Fitting an antibody Fv to an acidic site on a VbhA family antitoxin

A surface crowded with carboxylates poses a chemical problem: these groups are well solvated, and a binder that covers them must replace the interactions they have with water. The target here, a VbhA family antitoxin from Actinomycetes (possibly one domain of it), offers such a surface across helices and loops, mixed with some nonpolar side chains. All structures and binding effects described here are computed, and none has been measured.

Target sequence: MTGMQLEERWPDLFEGLDEGQRDRIIEACADNWHEGWEPNREDLAFLVMRVRGQITTQEYLHRILKRAGVDAVAAHV

Starting Fv: VH: QVQLQQSGAELVKPGASVKLSCKASGYNFTLYDMNWVRQRPEQGLEWIGWISPKDGETQYNEKFKGKATLTTDTSSSTAYMQLSRLTSEDSAVYFCARKGPGYGFAYWGQGTLVTVSA VL: DIVMTQSPATLSVTPGDRVSLSCRASQSIEMRLHWYQQKSHESPRLLIKYASTLESGIPSRFSGSGSGSDFTLSINSVEPEDVGVYYCQNYSRNGLTFGAGTKLELK

This is the structural model for those sequences.
Amino acid sequence: MTGMQLEERWPDLFEGLDEGQRDRIIEACADNWHEGWEPNREDLAFLVMRVRGQITTQEYLHRILKRAGVDAVAAHV
Amino acid sequence: QVQLQQSGAELVKPGASVKLSCKASGYNFTLYDMNWVRQRPEQGLEWIGWISPKDGETQYNEKFKGKATLTTDTSSSTAYMQLSRLTSEDSAVYFCARKGPGYGFAYWGQGTLVTVSA
Amino acid sequence: DIVMTQSPATLSVTPGDRVSLSCRASQSIEMRLHWYQQKSHESPRLLIKYASTLESGIPSRFSGSGSGSDFTLSINSVEPEDVGVYYCQNYSRNGLTFGAGTKLELK
Repeated sequence: MTGMQLEERWPDLFEGLDEGQRDRIIEACADNWHEGWEPNREDLAFLVMRVRGQITTQEYLHRILKRAGVDAVAAHV
Repeated sequence: QVQLQQSGAELVKPGASVKLSCKASGYNFTLYDMNWVRQRPEQGLEWIGWISPKDGETQYNEKFKGKATLTTDTSSSTAYMQLSRLTSEDSAVYFCARKGPGYGFAYWGQGTLVTVSA
Repeated sequence: DIVMTQSPATLSVTPGDRVSLSCRASQSIEMRLHWYQQKSHESPRLLIKYASTLESGIPSRFSGSGSGSDFTLSINSVEPEDVGVYYCQNYSRNGLTFGAGTKLELK
């Protein structure tokens, strides 16, 4: 299992974020990484979009579940 | 290149106040909290608190409430810590530190020695 | 508040030794544990973040392990330049605490 080196691997995704925003991203990723999630750019990019307010939490969850192959209809409940 | 340059050593009398500075360069000062850490002679590291330059929000270690006051000046990219009502227990090296990528304090100032002498 | 307990307080070693330094949290901090090295008359240096992630530029002889409340910093072959004090740090949104440190010294 590789270490959680998010900003080192994808510094452009963190451009312009403040400390609170970075903390939210890192905490969410750490929880998932602890449970077996493998860090990747696309999932991180969606999380960054949510933290920036560019998509809603519901839209974020829809995109993440779609990537994992889970039926997106269930995510709207 | 991130650099934190701290002000020079201070020799002060008990009961006085001192204001220490930490000038930041090499990054957008407003996007990162500045942390302060105390190290008394032959002792370990003690976290004092942090300040957000963006909005002035602070959090203090309860031990240092009433002792330390954190401020910033964004126009000069400088963080300040005022220590009040100094006693010999306040004689220490004081560091400023900033979080690096991910977690952990990757960037440290060189430290400022404060000596409180009767 | 979370208390970080480091042991031993002092460890005397010979170059080439494999050493392990312990850090225990008073309650689970999952993997929110970071390690620092401080050499005499220097500022602390970040070694390991998030329990096991080696900071860029740190020699591979350093490693970290553990989760929950029990953590270990290991040096697989100590070098003379490793003399100093090693601190663990719990860092989370709600608090930040250092351990008291383990002093590593040459015999």

Residues are numbered sequentially along each chain, without an antibody numbering scheme. Binder residues are labelled heavy or light, and all others belong to the target. Each variant is made from the best design so far, called the current lead, and is compared with it. The starting Fv is the first lead.

1. Swapping heavy Leu31 to Lys makes predicted binding much weaker. In CDR-H1, the leucine rests against target Gly16 and Asp18, while its backbone hydrogen-bonds to Glu19 and Arg22. Lysine might seem a natural partner for Asp18, but the variant has no reliable placement on the target. The nonpolar contact may matter more here than an added charge.

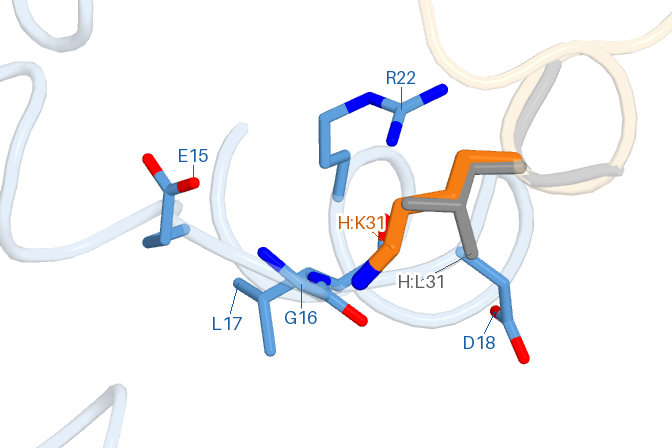
Heavy Leu31 to Lys, overlaid on the earlier pose near target Gly16, Asp18 and Arg22, with the old side chain gray, the new one orange and target residues blue. Only one of the repeated predictions is pictured each time, with dashes for its possible hydrogen bonds; the text counts only contacts that most of the models share.

2. With heavy Leu31 changed to His, the variant scores far below the current lead. No dependable binding mode emerges. A flat, polar imidazole is plausibly a poor substitute for leucine's branched hydrocarbon against the target's Gly16 to Asp18 loop.

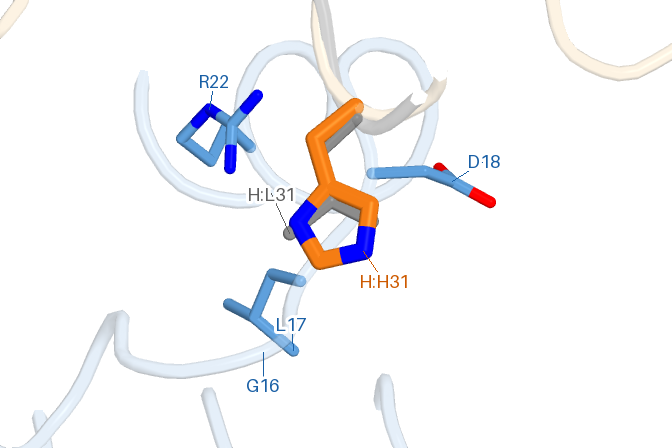
Heavy Leu31 to His beside target Gly16, Leu17, Asp18 and Arg22.

3. Together, heavy Tyr32 to Ile and heavy Asp33 to Phe are predicted to destabilize the complex severely. In the lead, the tyrosine lies against target Arg22, and the aspartate touches Glu19 and hydrogen-bonds to it through the backbone, despite their like charges. The variant's position is unresolved, and the harm cannot be assigned to either swap.

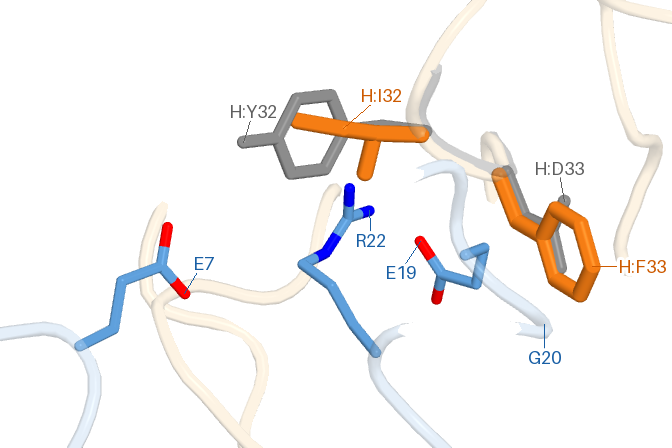
Heavy Tyr32 to Ile and Asp33 to Phe, overlaid on the earlier pose near target Glu19 and Arg22.

4. Predicted affinity falls sharply when heavy Leu31 to Phe is combined with heavy Tyr103 to Phe. The first swap puts a bulky ring by the target loop. The second, in CDR-H3, removes the hydroxyl from a tyrosine that contacts target Ile26 and Glu27 and hydrogen-bonds to the latter. Either could explain the lack of a credible pose.

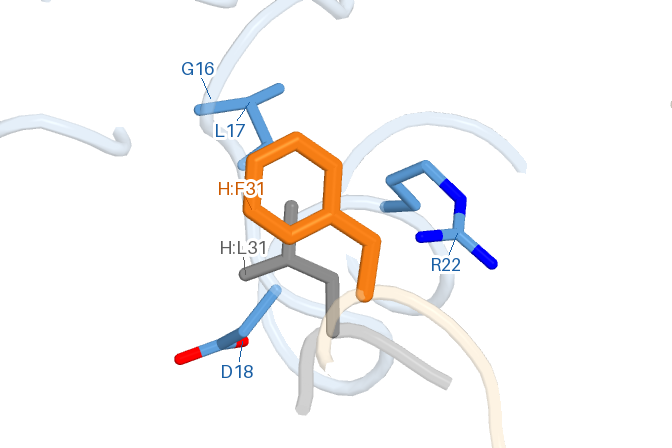
Heavy Leu31 to Phe beside target Gly16, Leu17, Asp18 and Arg22.

5. The variant with light Tyr50 to Val is predicted to bind far worse. This CDR-L2 tyrosine covers a nonpolar patch formed by target Met4, Ala30 and Trp33. Valine is hydrophobic but probably too short to span the patch, and no convincing complex is found.

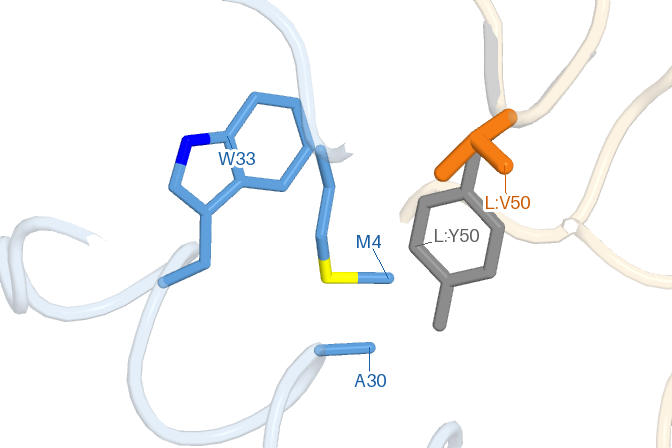
Light Tyr50 to Val, overlaid on the earlier pose near target Met4, Ala30 and Trp33.

6. Changing light Arg32 to Leu greatly weakens predicted binding. From CDR-L1, the arginine forms salt bridges with target Glu27 and Asp31, a helical turn apart. Leucine offers these carboxylates neither charge nor hydrogen bonds, which likely explains why the Fv finds no settled position.

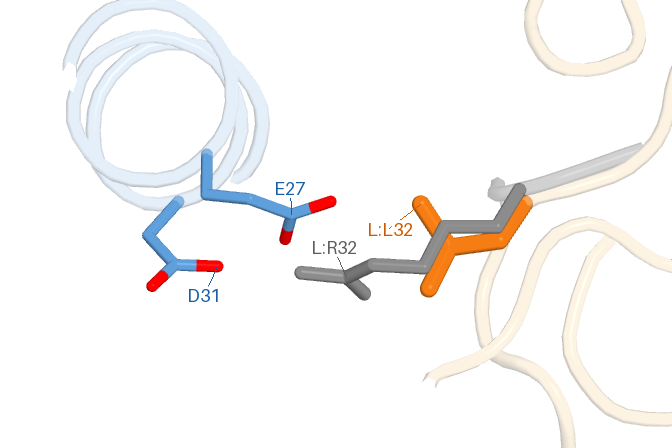
Light Arg32 to Leu, overlaid on the earlier pose near target Glu27 and Asp31.

7. Heavy Tyr103 to Phe, now on its own, scores far below the current lead. The pose is again uncertain, so this swap could suffice to explain variant 4. Because only the hydroxyl is removed, the result suggests that target Glu27 needs a hydrogen-bond donor from this position.

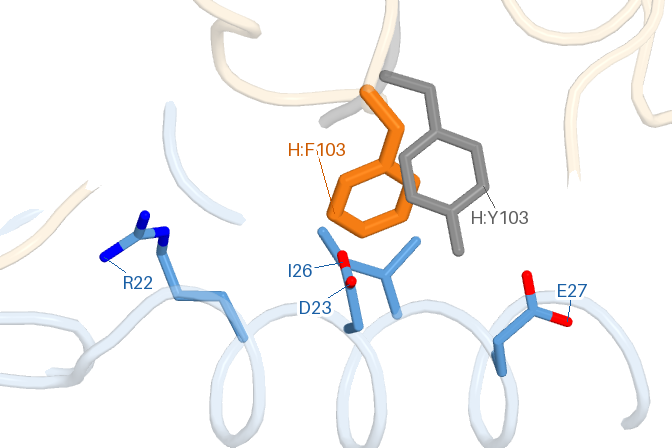
Heavy Tyr103 to Phe, overlaid on the earlier pose near target Asp23, Ile26 and Glu27.

8. For heavy Tyr103 to Asp, predicted affinity falls steeply. No trustworthy pose remains to inspect. Aspartate is polar, but it is short, normally cannot donate a hydrogen bond from its side chain, and would probably be repelled by target Asp23 and Glu27.

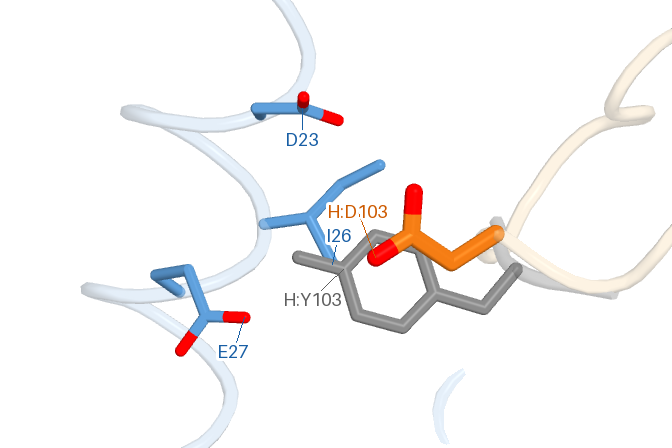
Heavy Tyr103 to Asp beside target Asp23, Ile26 and Glu27.

9. Swapping light Tyr50 to Trp is predicted to stabilize the complex. The indole keeps the contacts with target Met4, Ala30 and Trp33 and also reaches Ile26, while light Arg93 in CDR-L3 comes to touch Glu27. Taken with the valine result, this suggests that the patch favors a broad aromatic surface. The variant becomes the current lead.

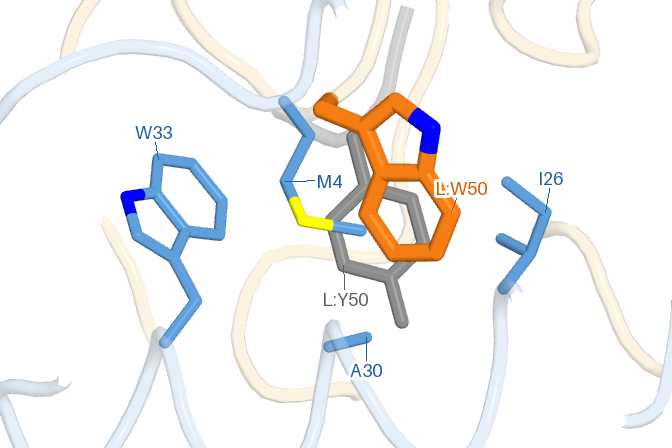
Light Tyr50 to Trp beside target Met4, Ile26, Ala30 and Trp33.

10. The pair heavy Leu31 to Ala and light Arg93 to Ala is predicted to bind much worse. These truncations remove side chains that met the target at Gly16 and Asp18 and at Glu27, respectively. The variant cannot be placed with confidence, and the share of each swap is unknown.

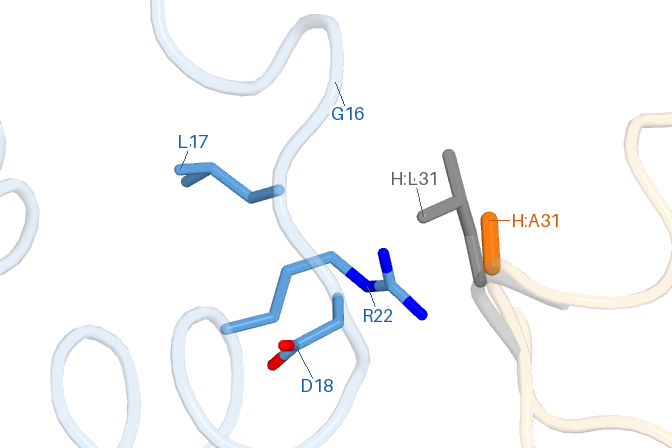
Heavy Leu31 to Ala, overlaid on the earlier pose near target Gly16, Asp18 and Arg22.

11. With heavy Asp33 to Pro and light Arg32 to Phe, predicted binding is far weaker. Proline lacks an amide hydrogen and restricts the backbone where it bonds to target Glu19. Phenylalanine cannot form salt bridges with Glu27 and Asp31. Either change could account for the ill-defined complex.

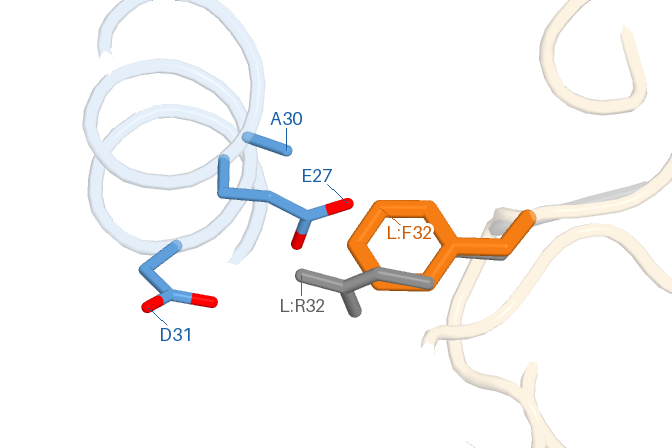
Light Arg32 to Phe, overlaid on the earlier pose near target Glu27, Ala30 and Asp31.

12. Heavy Tyr32 to Trp is predicted to destabilize the complex greatly. An indole could in principle lie against target Arg22 as the tyrosine does, yet no reliable pose results. The larger ring may not fit here, although the contacts do not establish a cause.

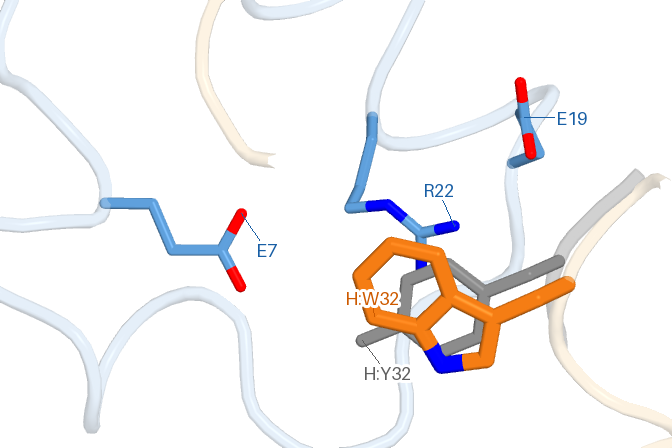
Heavy Tyr32 to Trp, overlaid on the earlier pose near target Glu7, Glu19 and Arg22.

13. Predicted affinity rises when light Glu30 is changed to Gln. In the lead, this CDR-L1 glutamate touches target His34 but sits close to the like-charged Asp31. Glutamine has nearly the same shape and keeps the His34 contact, so relief of repulsion is the likely source of the gain. This variant, which retains light Trp50, becomes the current lead.

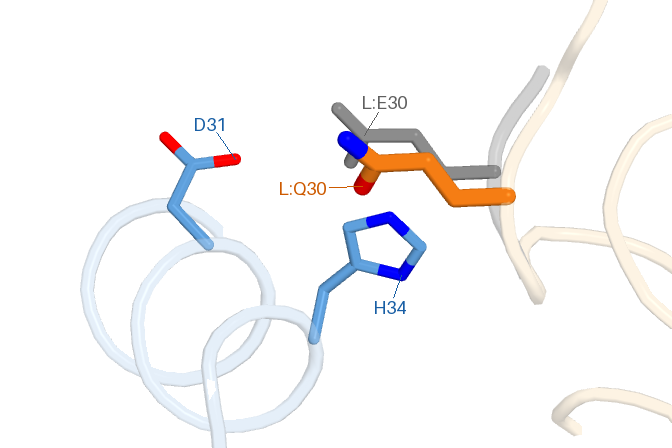
Light Glu30 to Gln beside target Asp31 and His34.

14. Combining heavy Leu31 to Gly with heavy Asp33 to Glu gives a variant that scores far below the current lead. The backbone hydrogen bonds survive, but glycine loses the contacts with target Gly16 and Asp18. The longer glutamate brings its negative charge near Asp23 as well as Glu19. Lost packing and added repulsion may both contribute.

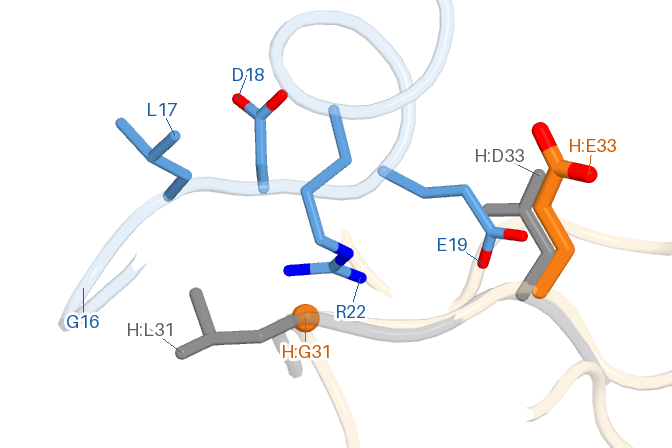
Heavy Leu31 to Gly and Asp33 to Glu beside target Gly16, Asp18, Glu19 and Arg22.

15. The variant carrying heavy Lys99 to Arg and heavy Tyr103 to Arg is predicted to bind better. Heavy Arg99 trades lysine's salt bridges with target Glu19 and Asp23 for pairing with Glu7, still touches Glu19, and approaches the like-charged Arg22. Heavy Arg103 gives up the Ile26 contact but forms salt bridges with Asp23 and Glu27, consistent with the need for a donor here. The backbone of heavy Gly102 gains a hydrogen bond to Glu7, and light Glu55 is no longer close to Glu8. Heavy Leu31 loses its bond to Arg22, and heavy Pro101 its contact with Glu7. Neither swap is tested alone, so the gain belongs to the pair, and both pass into the new lead.

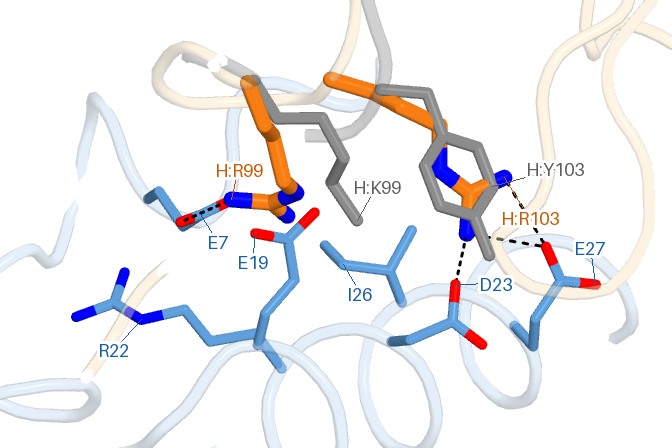
Heavy Lys99 to Arg and Tyr103 to Arg beside target Glu7, Glu19, Asp23 and Glu27.

16. Changing light Arg93 to Tyr makes predicted binding weaker. In the current lead, the arginine lies against target Gly20 and Asp23. Tyrosine makes no lasting contact with the target, and heavy Lys54 no longer packs against Asp18. A flexible, positive side chain seems better able to reach this acidic helix.

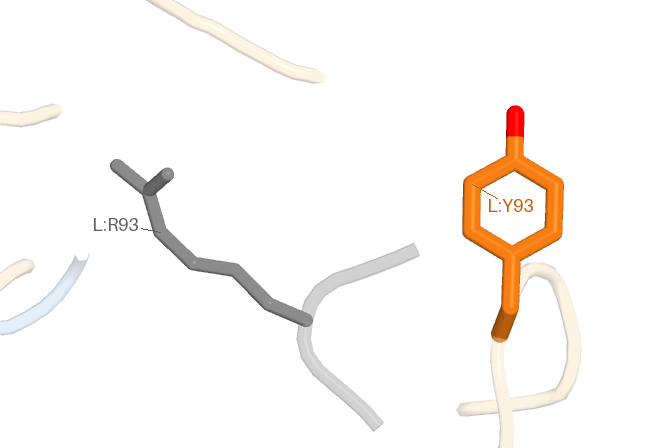
Light Arg93 to Tyr, with the old binder overlaid on the new pose and no target residue near enough to draw.

17. With light Arg32 to Gln, predicted affinity falls a long way. The salt bridges with target Glu27 and Asp31 give way to a glancing contact with Glu27. Heavy Leu31 regains its backbone bond to Arg22, but light Glu55 again lies near Glu8. Since polar glutamine fares badly, as leucine does, this position probably needs arginine's charge and reach.

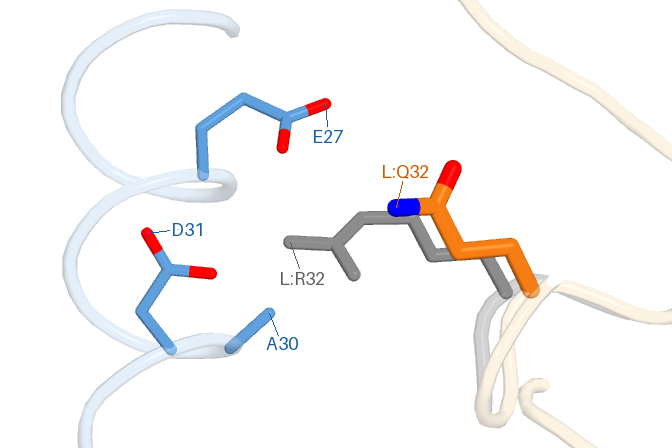
Light Arg32 to Gln beside target Glu27, Ala30 and Asp31.

18. Heavy Gly102 to Leu scores far below the current lead. Leucine reaches target Met4, but the backbone hydrogen bond to Glu7 disappears. Among other shifts, heavy Arg99 pairs with Asp23, light Glu55 nears Glu8, and packing is lost between heavy Lys54 and Asp18 and between light Gln30 and His34. Glycine may permit a close approach of CDR-H3 that a bulky side chain prevents.

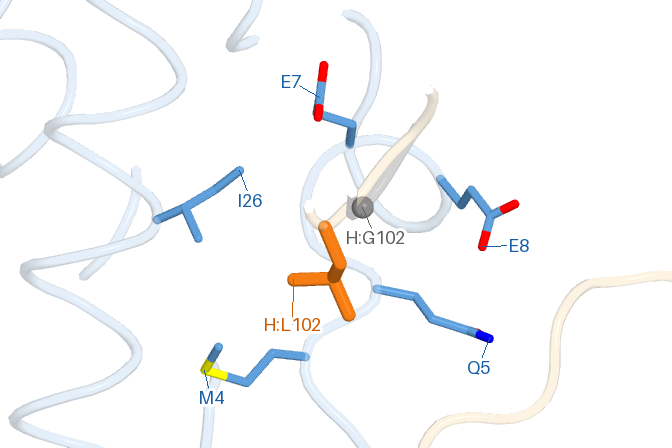
Heavy Gly102 to Leu beside target Met4, Glu7 and Glu8.

The best design overall is variant 15, which carries light Tyr50 to Trp, light Glu30 to Gln, heavy Lys99 to Arg and heavy Tyr103 to Arg. It is predicted to bind far better than the starting Fv, although confidence in its modelled interface is only moderate.

Final Fv: VH: QVQLQQSGAELVKPGASVKLSCKASGYNFTLYDMNWVRQRPEQGLEWIGWISPKDGETQYNEKFKGKATLTTDTSSSTAYMQLSRLTSEDSAVYFCARRGPGRGFAYWGQGTLVTVSA VL: DIVMTQSPATLSVTPGDRVSLSCRASQSIQMRLHWYQQKSHESPRLLIKWASTLESGIPSRFSGSGSGSDFTLSINSVEPEDVGVYYCQNYSRNGLTFGAGTKLELK

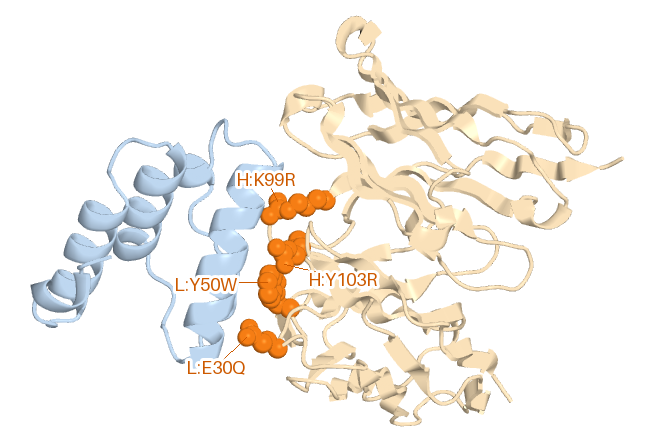
The whole final complex, with the target pale blue, the binder pale orange and side chains that differ from the start as orange spheres.

Against this target, the predictions favor long, positive side chains facing the carboxylates: light Arg32 for Glu27 and Asp31, light Arg93 near Asp23, and, as a pair, heavy Arg99 for Glu7 and heavy Arg103 for Asp23 and Glu27. Heavy Lys54 and light Lys49 form salt bridges with Asp18 and Glu8, but neither is varied. The patch of target Met4, Ile26, Ala30 and Trp33 is best served by a large aromatic, light Trp50, and neutral light Gln30 is preferred beside Asp31.

The predictions also favor keeping heavy Leu31 against the target loop, heavy Tyr32 against Arg22 and heavy Gly102 close to Glu7. Heavy Asp33 is changed only alongside other swaps, so its own requirements remain open. They disfavor acidic side chains at light 30 and heavy 103, loss of the donor at heavy 103 or the charge at light 32, a small residue at light 50, and added bulk at heavy 32 or 102. Even on this acidic surface, positive charge is not favored everywhere, as lysine at heavy 31 shows.